# Designing a minibinder against bacterial ribosomal protein uS10

The site on uS10, a protein of the bacterial small ribosomal subunit, posed a problem of mixed chemistry. A helix and a neighbouring strand presented a largely hydrophobic surface, bordered by acidic side chains, amides and exposed backbone. A binder had to cover the greasy part while offering suitable partners to the polar groups around it.

Target sequence: MATKVPKKTKTSSKAKAAEEATAKLRIRVMAYESKILDLSVKQIIDTALRYDAKIQGPIPLPTEIKKYTVNRAAFVYKNAREQFEMRIHKRLIDILNPSAKVIEALTNMSLPSGVNIDVKMI

Starting minibinder, 79 residues: SPGETEAERKRRVRIRFSFLIALYVHLLMELRAAGMRGTDRYRRALAAYRTVVRHHERGLLTDENLNRGYSAVKAIAAE

All structures and changes in binding described here came from computational modelling, and none was measured. Each candidate carried one swap and was compared with the parent sequence, meaning the best design up to that point.

## Helix 1 along the target strand

In the starting model, the binder's first helix made most of the contacts. Its Ser18, which rested against target Val119, was changed to Ala. The swap was predicted to weaken binding greatly, and the model could not place the candidate reliably on the target. Losing a hydroxyl was a small chemical change, and the contacts did not explain so large an effect.

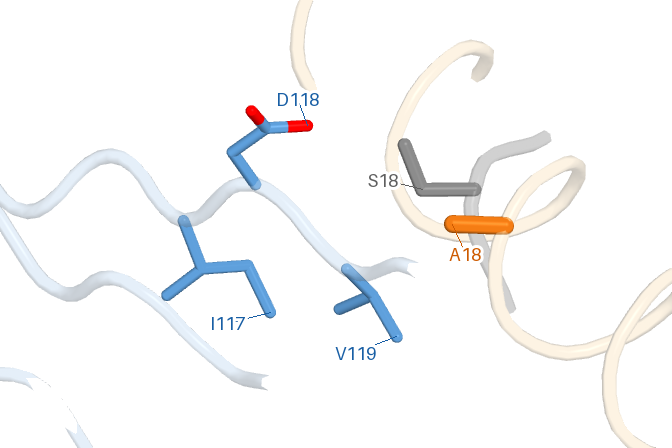
Binder Ser18 to Ala near target Ile117, Asp118 and Val119, with the old side chain in gray, the new one in orange and target residues in blue. In every panel, a dashed line is a polar contact in that particular model; only those that persist from model to model count as bonds in the text.

Binder Arg14 to Val replaced a residue that formed a salt bridge with target Asp118 and hydrogen bonds to Asn116 and the backbone of Ile117. Predicted affinity decreased sharply. No dependable binding arrangement emerged, plausibly because a short hydrocarbon side chain could supply neither the charge nor the hydrogen bonds of arginine.

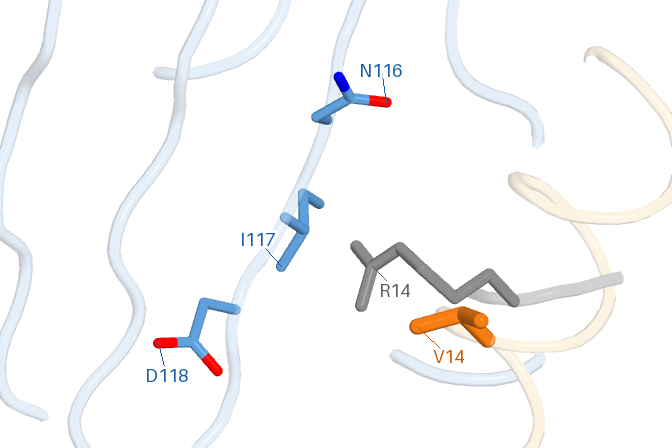
Binder Arg14 to Val beside target Asn116, Ile117 and Asp118.

Binder Ser18 to Lys put a long, positively charged side chain at the contact with target Val119. This candidate ranked far lower than the parent sequence, and its position on the target was uncertain. Since both a smaller and a larger residue had fared badly, the starting interface may simply have been easy to disturb.

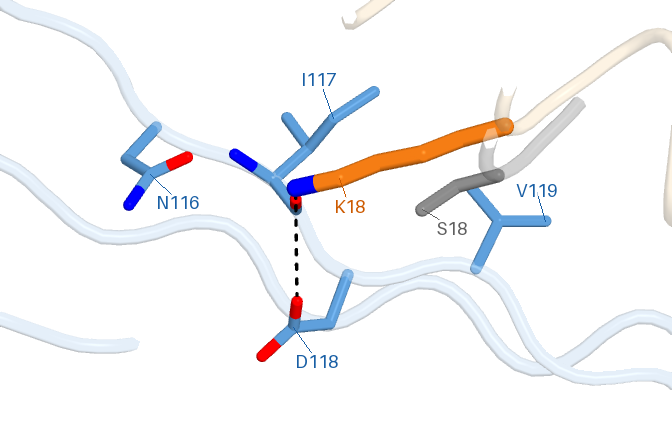
Binder Ser18 to Lys beside target residues Asn116 through Val119.

Binder Phe19, nestled among target Leu106, Thr107, Ile117 and Val119, was swapped for Tyr. The result was expected to be a much weaker binder, and no trustworthy complex was obtained. The added hydroxyl probably suited this mostly nonpolar pocket poorly, since burying it would cost both space and hydration.

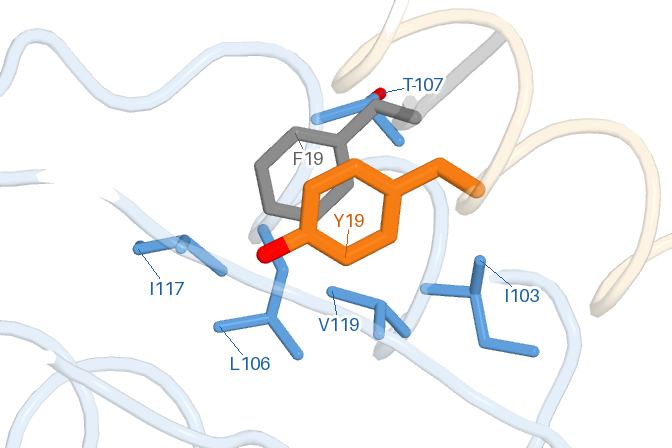
Binder Phe19 to Tyr among target Ile103, Leu106, Thr107, Ile117 and Val119.

## Helix 3 and the polar borders

On the binder's third helix, Lys74 only grazed target Glu104. Changing Lys74 to Arg was predicted to strengthen binding, and this candidate became the parent sequence. Arg74 formed a salt bridge with Glu104. The charge was unchanged, so the advantage likely came from arginine's slightly longer reach and its flat guanidinium group, which pairs well with a carboxylate.

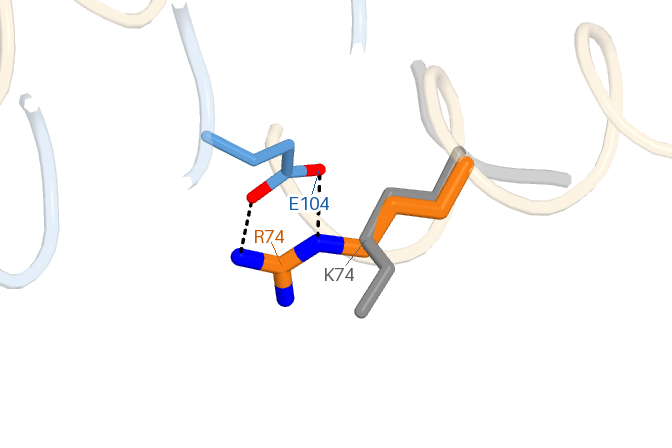
Binder Lys74 to Arg opposite target Glu104.

Binder Gly69 to Ser altered a helix 3 position that had no lasting contact with the target. The swap was predicted to be deleterious. Ser69 also stayed clear of the target, while new contacts appeared from binder Ile15, Phe19 and Leu23 to target Ile117, Met109 and Ala100, respectively. These gains did not account for the lower ranking.

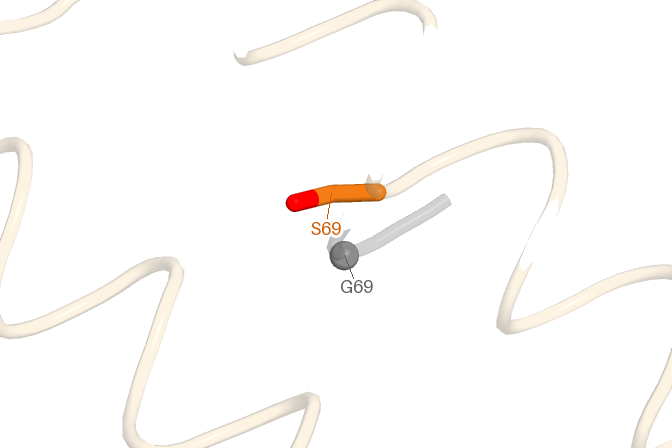
Binder Gly69 to Ser, with no target residue close enough to be drawn.

Binder Ser18 to Ala was tried again at the contact with target Val119, now with Arg74 present. Predicted affinity decreased steeply. This time the model showed Ala18 still touching Val119, and binder Arg11 gained a hydrogen bond to the backbone of target Leu111. Nothing in these contacts explained the penalty.

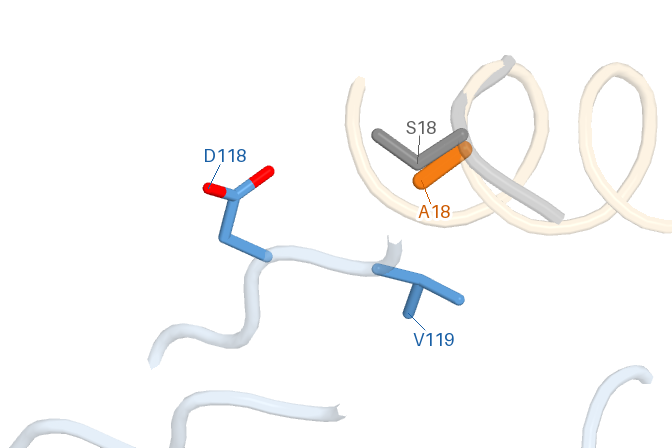
Binder Ser18 to Ala next to target Asp118 and Val119.

Binder Arg74, the salt-bridge partner of target Glu104, was changed to His. This candidate ranked lower than the parent sequence. His74 made a hydrogen bond to Glu104, but the salt bridge was gone. Histidine is shorter and mostly uncharged at neutral pH, which probably made it a poorer match for the acid.

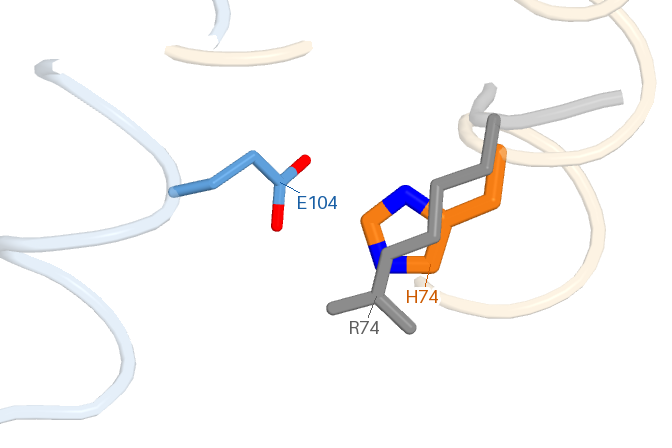
Binder Arg74 to His opposite target Glu104.

Binder Arg11 to Glu reversed the charge of a helix 1 residue that hydrogen-bonded to the backbone of target Val115. The swap was predicted to be strongly deleterious. Glu11 nevertheless made hydrogen bonds to the backbone of target Gly114 and Val115, while binder Ile15 gained contact with target Ile117, and binder Phe19 with target Ile27 and Met109. The contacts offered no clear cause, although an acid may have been less suited than arginine to the loop's backbone carbonyls.

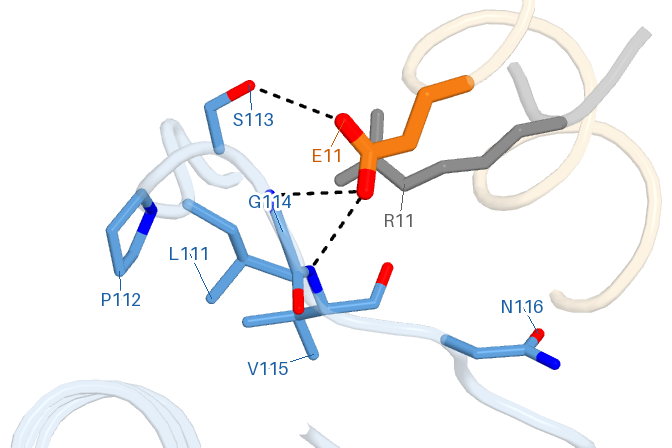
Binder Arg11 to Glu beside the target segment from Leu111 to Asn116.

## Near target Thr107 and outside the contact surface

Binder Leu66, in helix 3, had no consistent contact with the target and was swapped for Phe. Predicted affinity increased, so Phe66 was carried forward with Arg74 in the new parent sequence. The ring lay against target Thr107, a contact that binder Tyr70 gave up. Binder Arg16 gained hydrogen bonds to target Asn108 and the backbone of Thr107, and binder Ile15 gained contact with target Ile117. The larger side chain apparently bridged a gap that leucine could not, and may have helped helix 1 settle against the target.

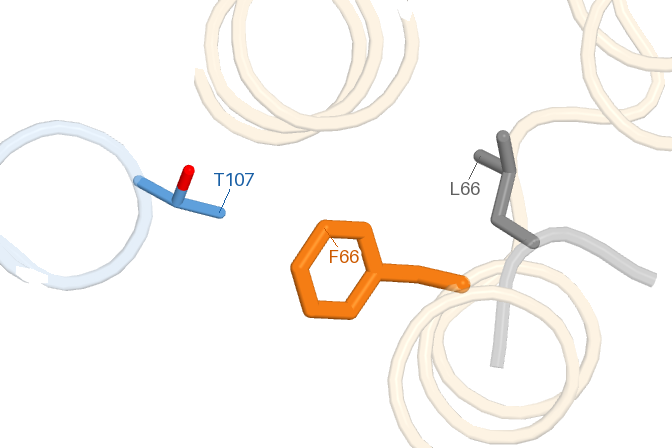
Binder Leu66 to Phe beside target Thr107.

Binder His56 to Tyr changed a helix 2 residue that did not engage the target. The swap was predicted to be neutral and was not kept. Tyr56 found no partner on the target either, so the different ring presumably had little bearing on the interface.

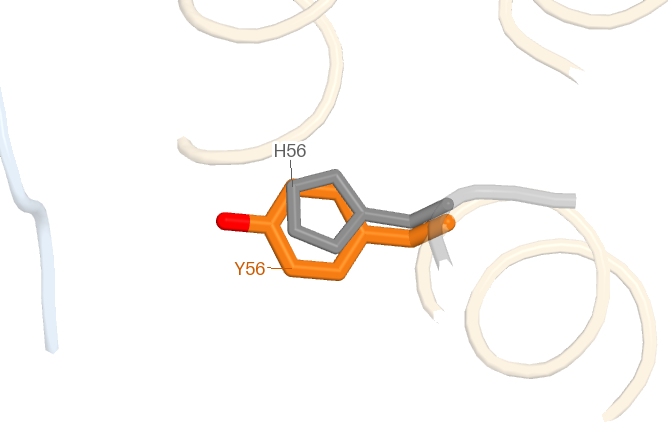
Binder His56 to Tyr, with no target residue within drawing range.

Binder Asp63, a helix 3 residue with no regular target contact, was lengthened to Glu. Predicted affinity was essentially unchanged, and the parent sequence stood. Glu63 kept the negative charge and remained out of contact, which likely explained the indifference.

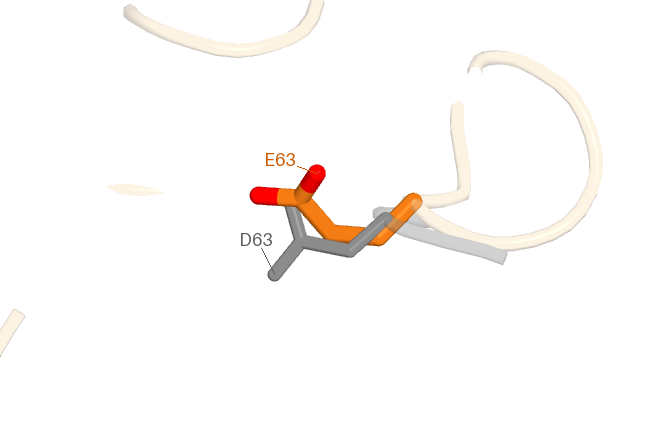
Binder Asp63 to Glu, with no target residue near enough to show.

## The hydrophobic face and its flanks

Binder Ile15 sat against target Leu111 and Ile117. Swapping Ile15 to Leu was predicted to weaken binding substantially. Leu15 still touched Ile117, but exchanged the Leu111 contact for one with the polar Asn116. The two side chains are isomers, so the result suggested that shape mattered here, with isoleucine's branch near the backbone fitting the hydrophobic patch better.

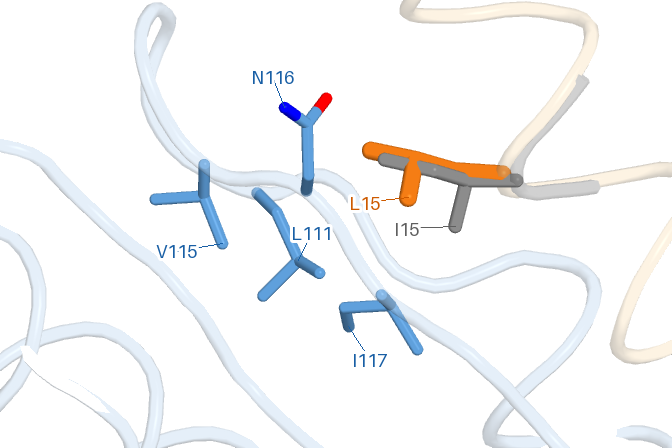
Binder Ile15 to Leu among target Leu111, Val115, Asn116 and Ile117.

Farther along helix 1, binder Val25 leaned on target Met121 and was changed to Ser. The candidate ranked about level with the parent sequence and was not adopted. Ser25 preserved the contact, suggesting that this position did not need a hydrophobic side chain, perhaps because binder His26 and Met29 also covered Met121.

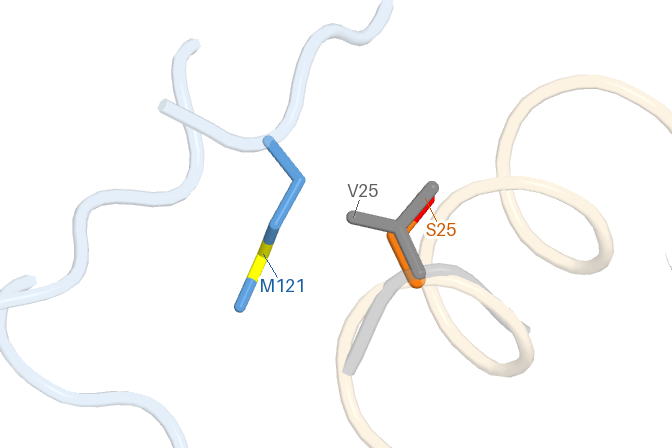
Binder Val25 to Ser next to target Met121.

Binder Arg74 to Phe put an aromatic ring in place of the charge paired with target Glu104. This candidate was expected to be a far weaker binder, and the model did not settle on a credible complex. Phenylalanine could offer the carboxylate neither a positive charge nor a conventional hydrogen bond, consistent with the earlier preference for arginine.

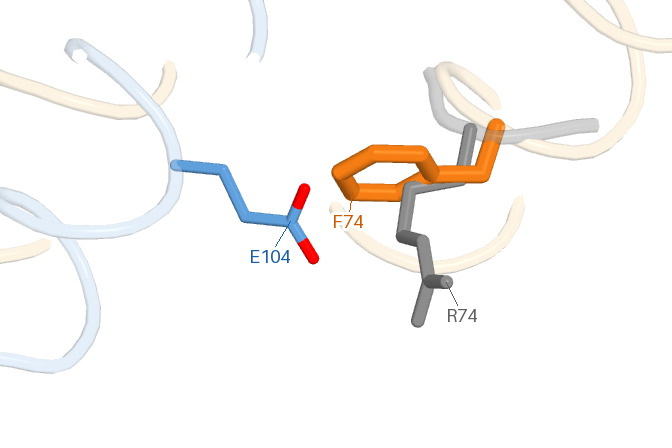
Binder Arg74 to Phe opposite target Glu104.

Binder Ala22 made only glancing contact with target Leu25, Ile103, Val119 and Met121. Enlarging Ala22 to Ile was predicted to weaken binding. Ile22 pressed against all of those residues and target Lys120, and binder Tyr70 gained packing against target Glu104. However, binder Ser18, Leu23 and Met29 lost their contacts with target Val119, Glu104 and Met121, respectively. The extra bulk probably propped helix 1 away from the surface, improving local packing at its neighbours' expense.

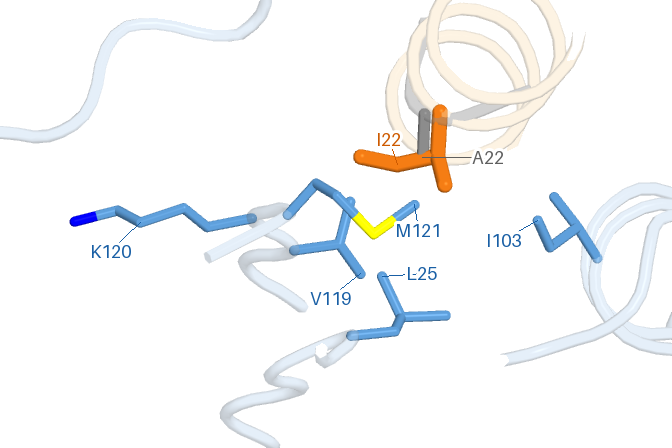
Binder Ala22 to Ile among target Leu25, Ile103, Val119, Lys120 and Met121.

Binder Ser18, still against target Val119, was changed to Ala in the parent sequence carrying both Phe66 and Arg74. Here the swap was predicted to be neutral, and it was not retained. Ala18 kept the Val119 contact, and binder Arg11 regained a hydrogen bond to the backbone of target Val115. Only Phe66 distinguished this background from that of the previous alanine test, so it may have steadied the interface enough to tolerate the change.

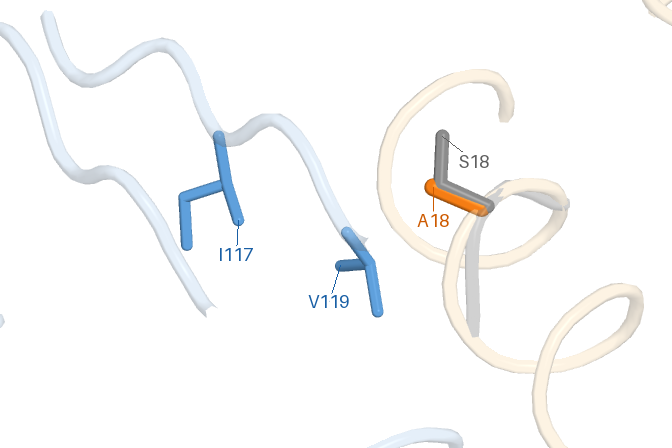
Binder Ser18 to Ala near target Ile117 and Val119.

Binder Ser18 to Lys was also revisited at the contact with target Val119. Predicted affinity stayed about the same, and the parent sequence was kept. Lys18 touched Val119, formed a salt bridge with target Asp118 and hydrogen-bonded to the backbone of target Ile117. The cost of dehydrating and ordering a flexible lysine may have offset these additions. As with alanine, the effect depended on the rest of the binder.

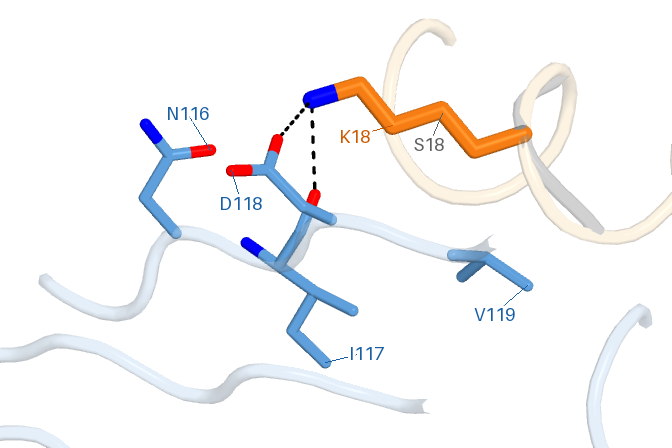
Binder Ser18 to Lys alongside target Asn116, Ile117, Asp118 and Val119.

Binder Ser71 to Ala removed a hydroxyl from a helix 3 position with no persistent target contact. The candidate ranked alongside the parent sequence and did not replace it. Ala71 also stayed out of the interface, and alanine's greater helix propensity brought no evident benefit.

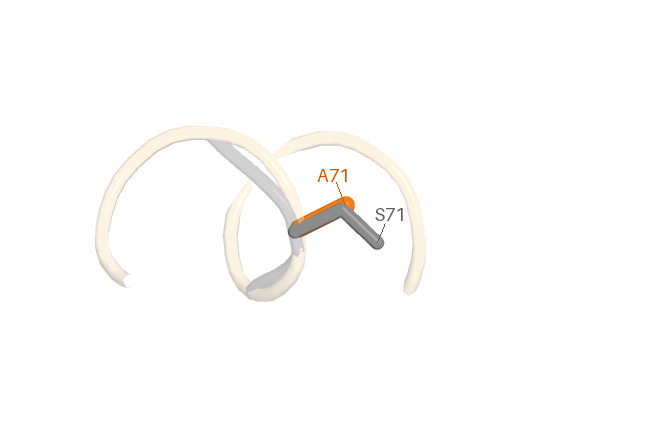
Binder Ser71 to Ala, with no target residue close enough to appear.

## The resulting complex

The best design overall carried two swaps, Lys74 to Arg and Leu66 to Phe, both in helix 3. It ranked higher than the starting design, and its interface was modelled with confidence.

Final sequence: SPGETEAERKRRVRIRFSFLIALYVHLLMELRAAGMRGTDRYRRALAAYRTVVRHHERGLLTDENFNRGYSAVRAIAAE

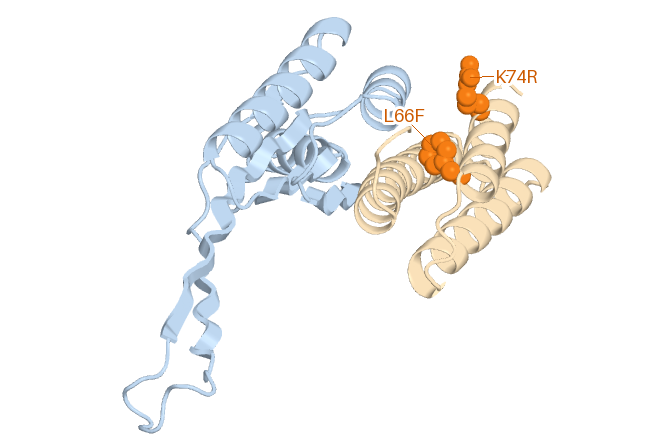
The whole final complex, with the target in pale blue, the binder in pale orange and the side chains that differ from the start as orange spheres.

## What the predictions favored at this site

The predictions favored a closely fitted hydrophobic face on binder helix 1. Phe19 lay at its centre, contacting target Ile27, Leu106, Thr107, Met109, Ile117 and Val119, with binder Ile15 covering target Leu111 and Ile117. Even a hydroxyl added at 19 or a shifted branch at 15 was strongly disfavored, and position 22 did better with alanine than with bulky isoleucine. Binder Leu23, His26 and Met29 extended the face across target Ala100, Ile103 and Met121, but were never varied.

On the target's helix, the predictions favored an aromatic ring at binder position 66 against Thr107, and arginine at 74 against Glu104 in preference to lysine, histidine or phenylalanine. Hydrogen bonds from binder Arg16 and Tyr70 to target Asn108 accompanied this arrangement. Near the target's strand and loop, valine at binder position 14 and glutamate at 11 were much poorer than arginine, although both were tested before Phe66 arrived and neither arginine was among the final model's main contacts.

Binder positions 25, 56, 63 and 71 tolerated the swaps tried, whereas glycine was preferred to serine at 69, and position 18 became permissive only in designs carrying Phe66. Added contacts alone were a poor guide to ranking. The predictions favored preserving the fit of helix 1 while bringing well-matched side chains on helix 3 within reach of target Glu104 and Thr107.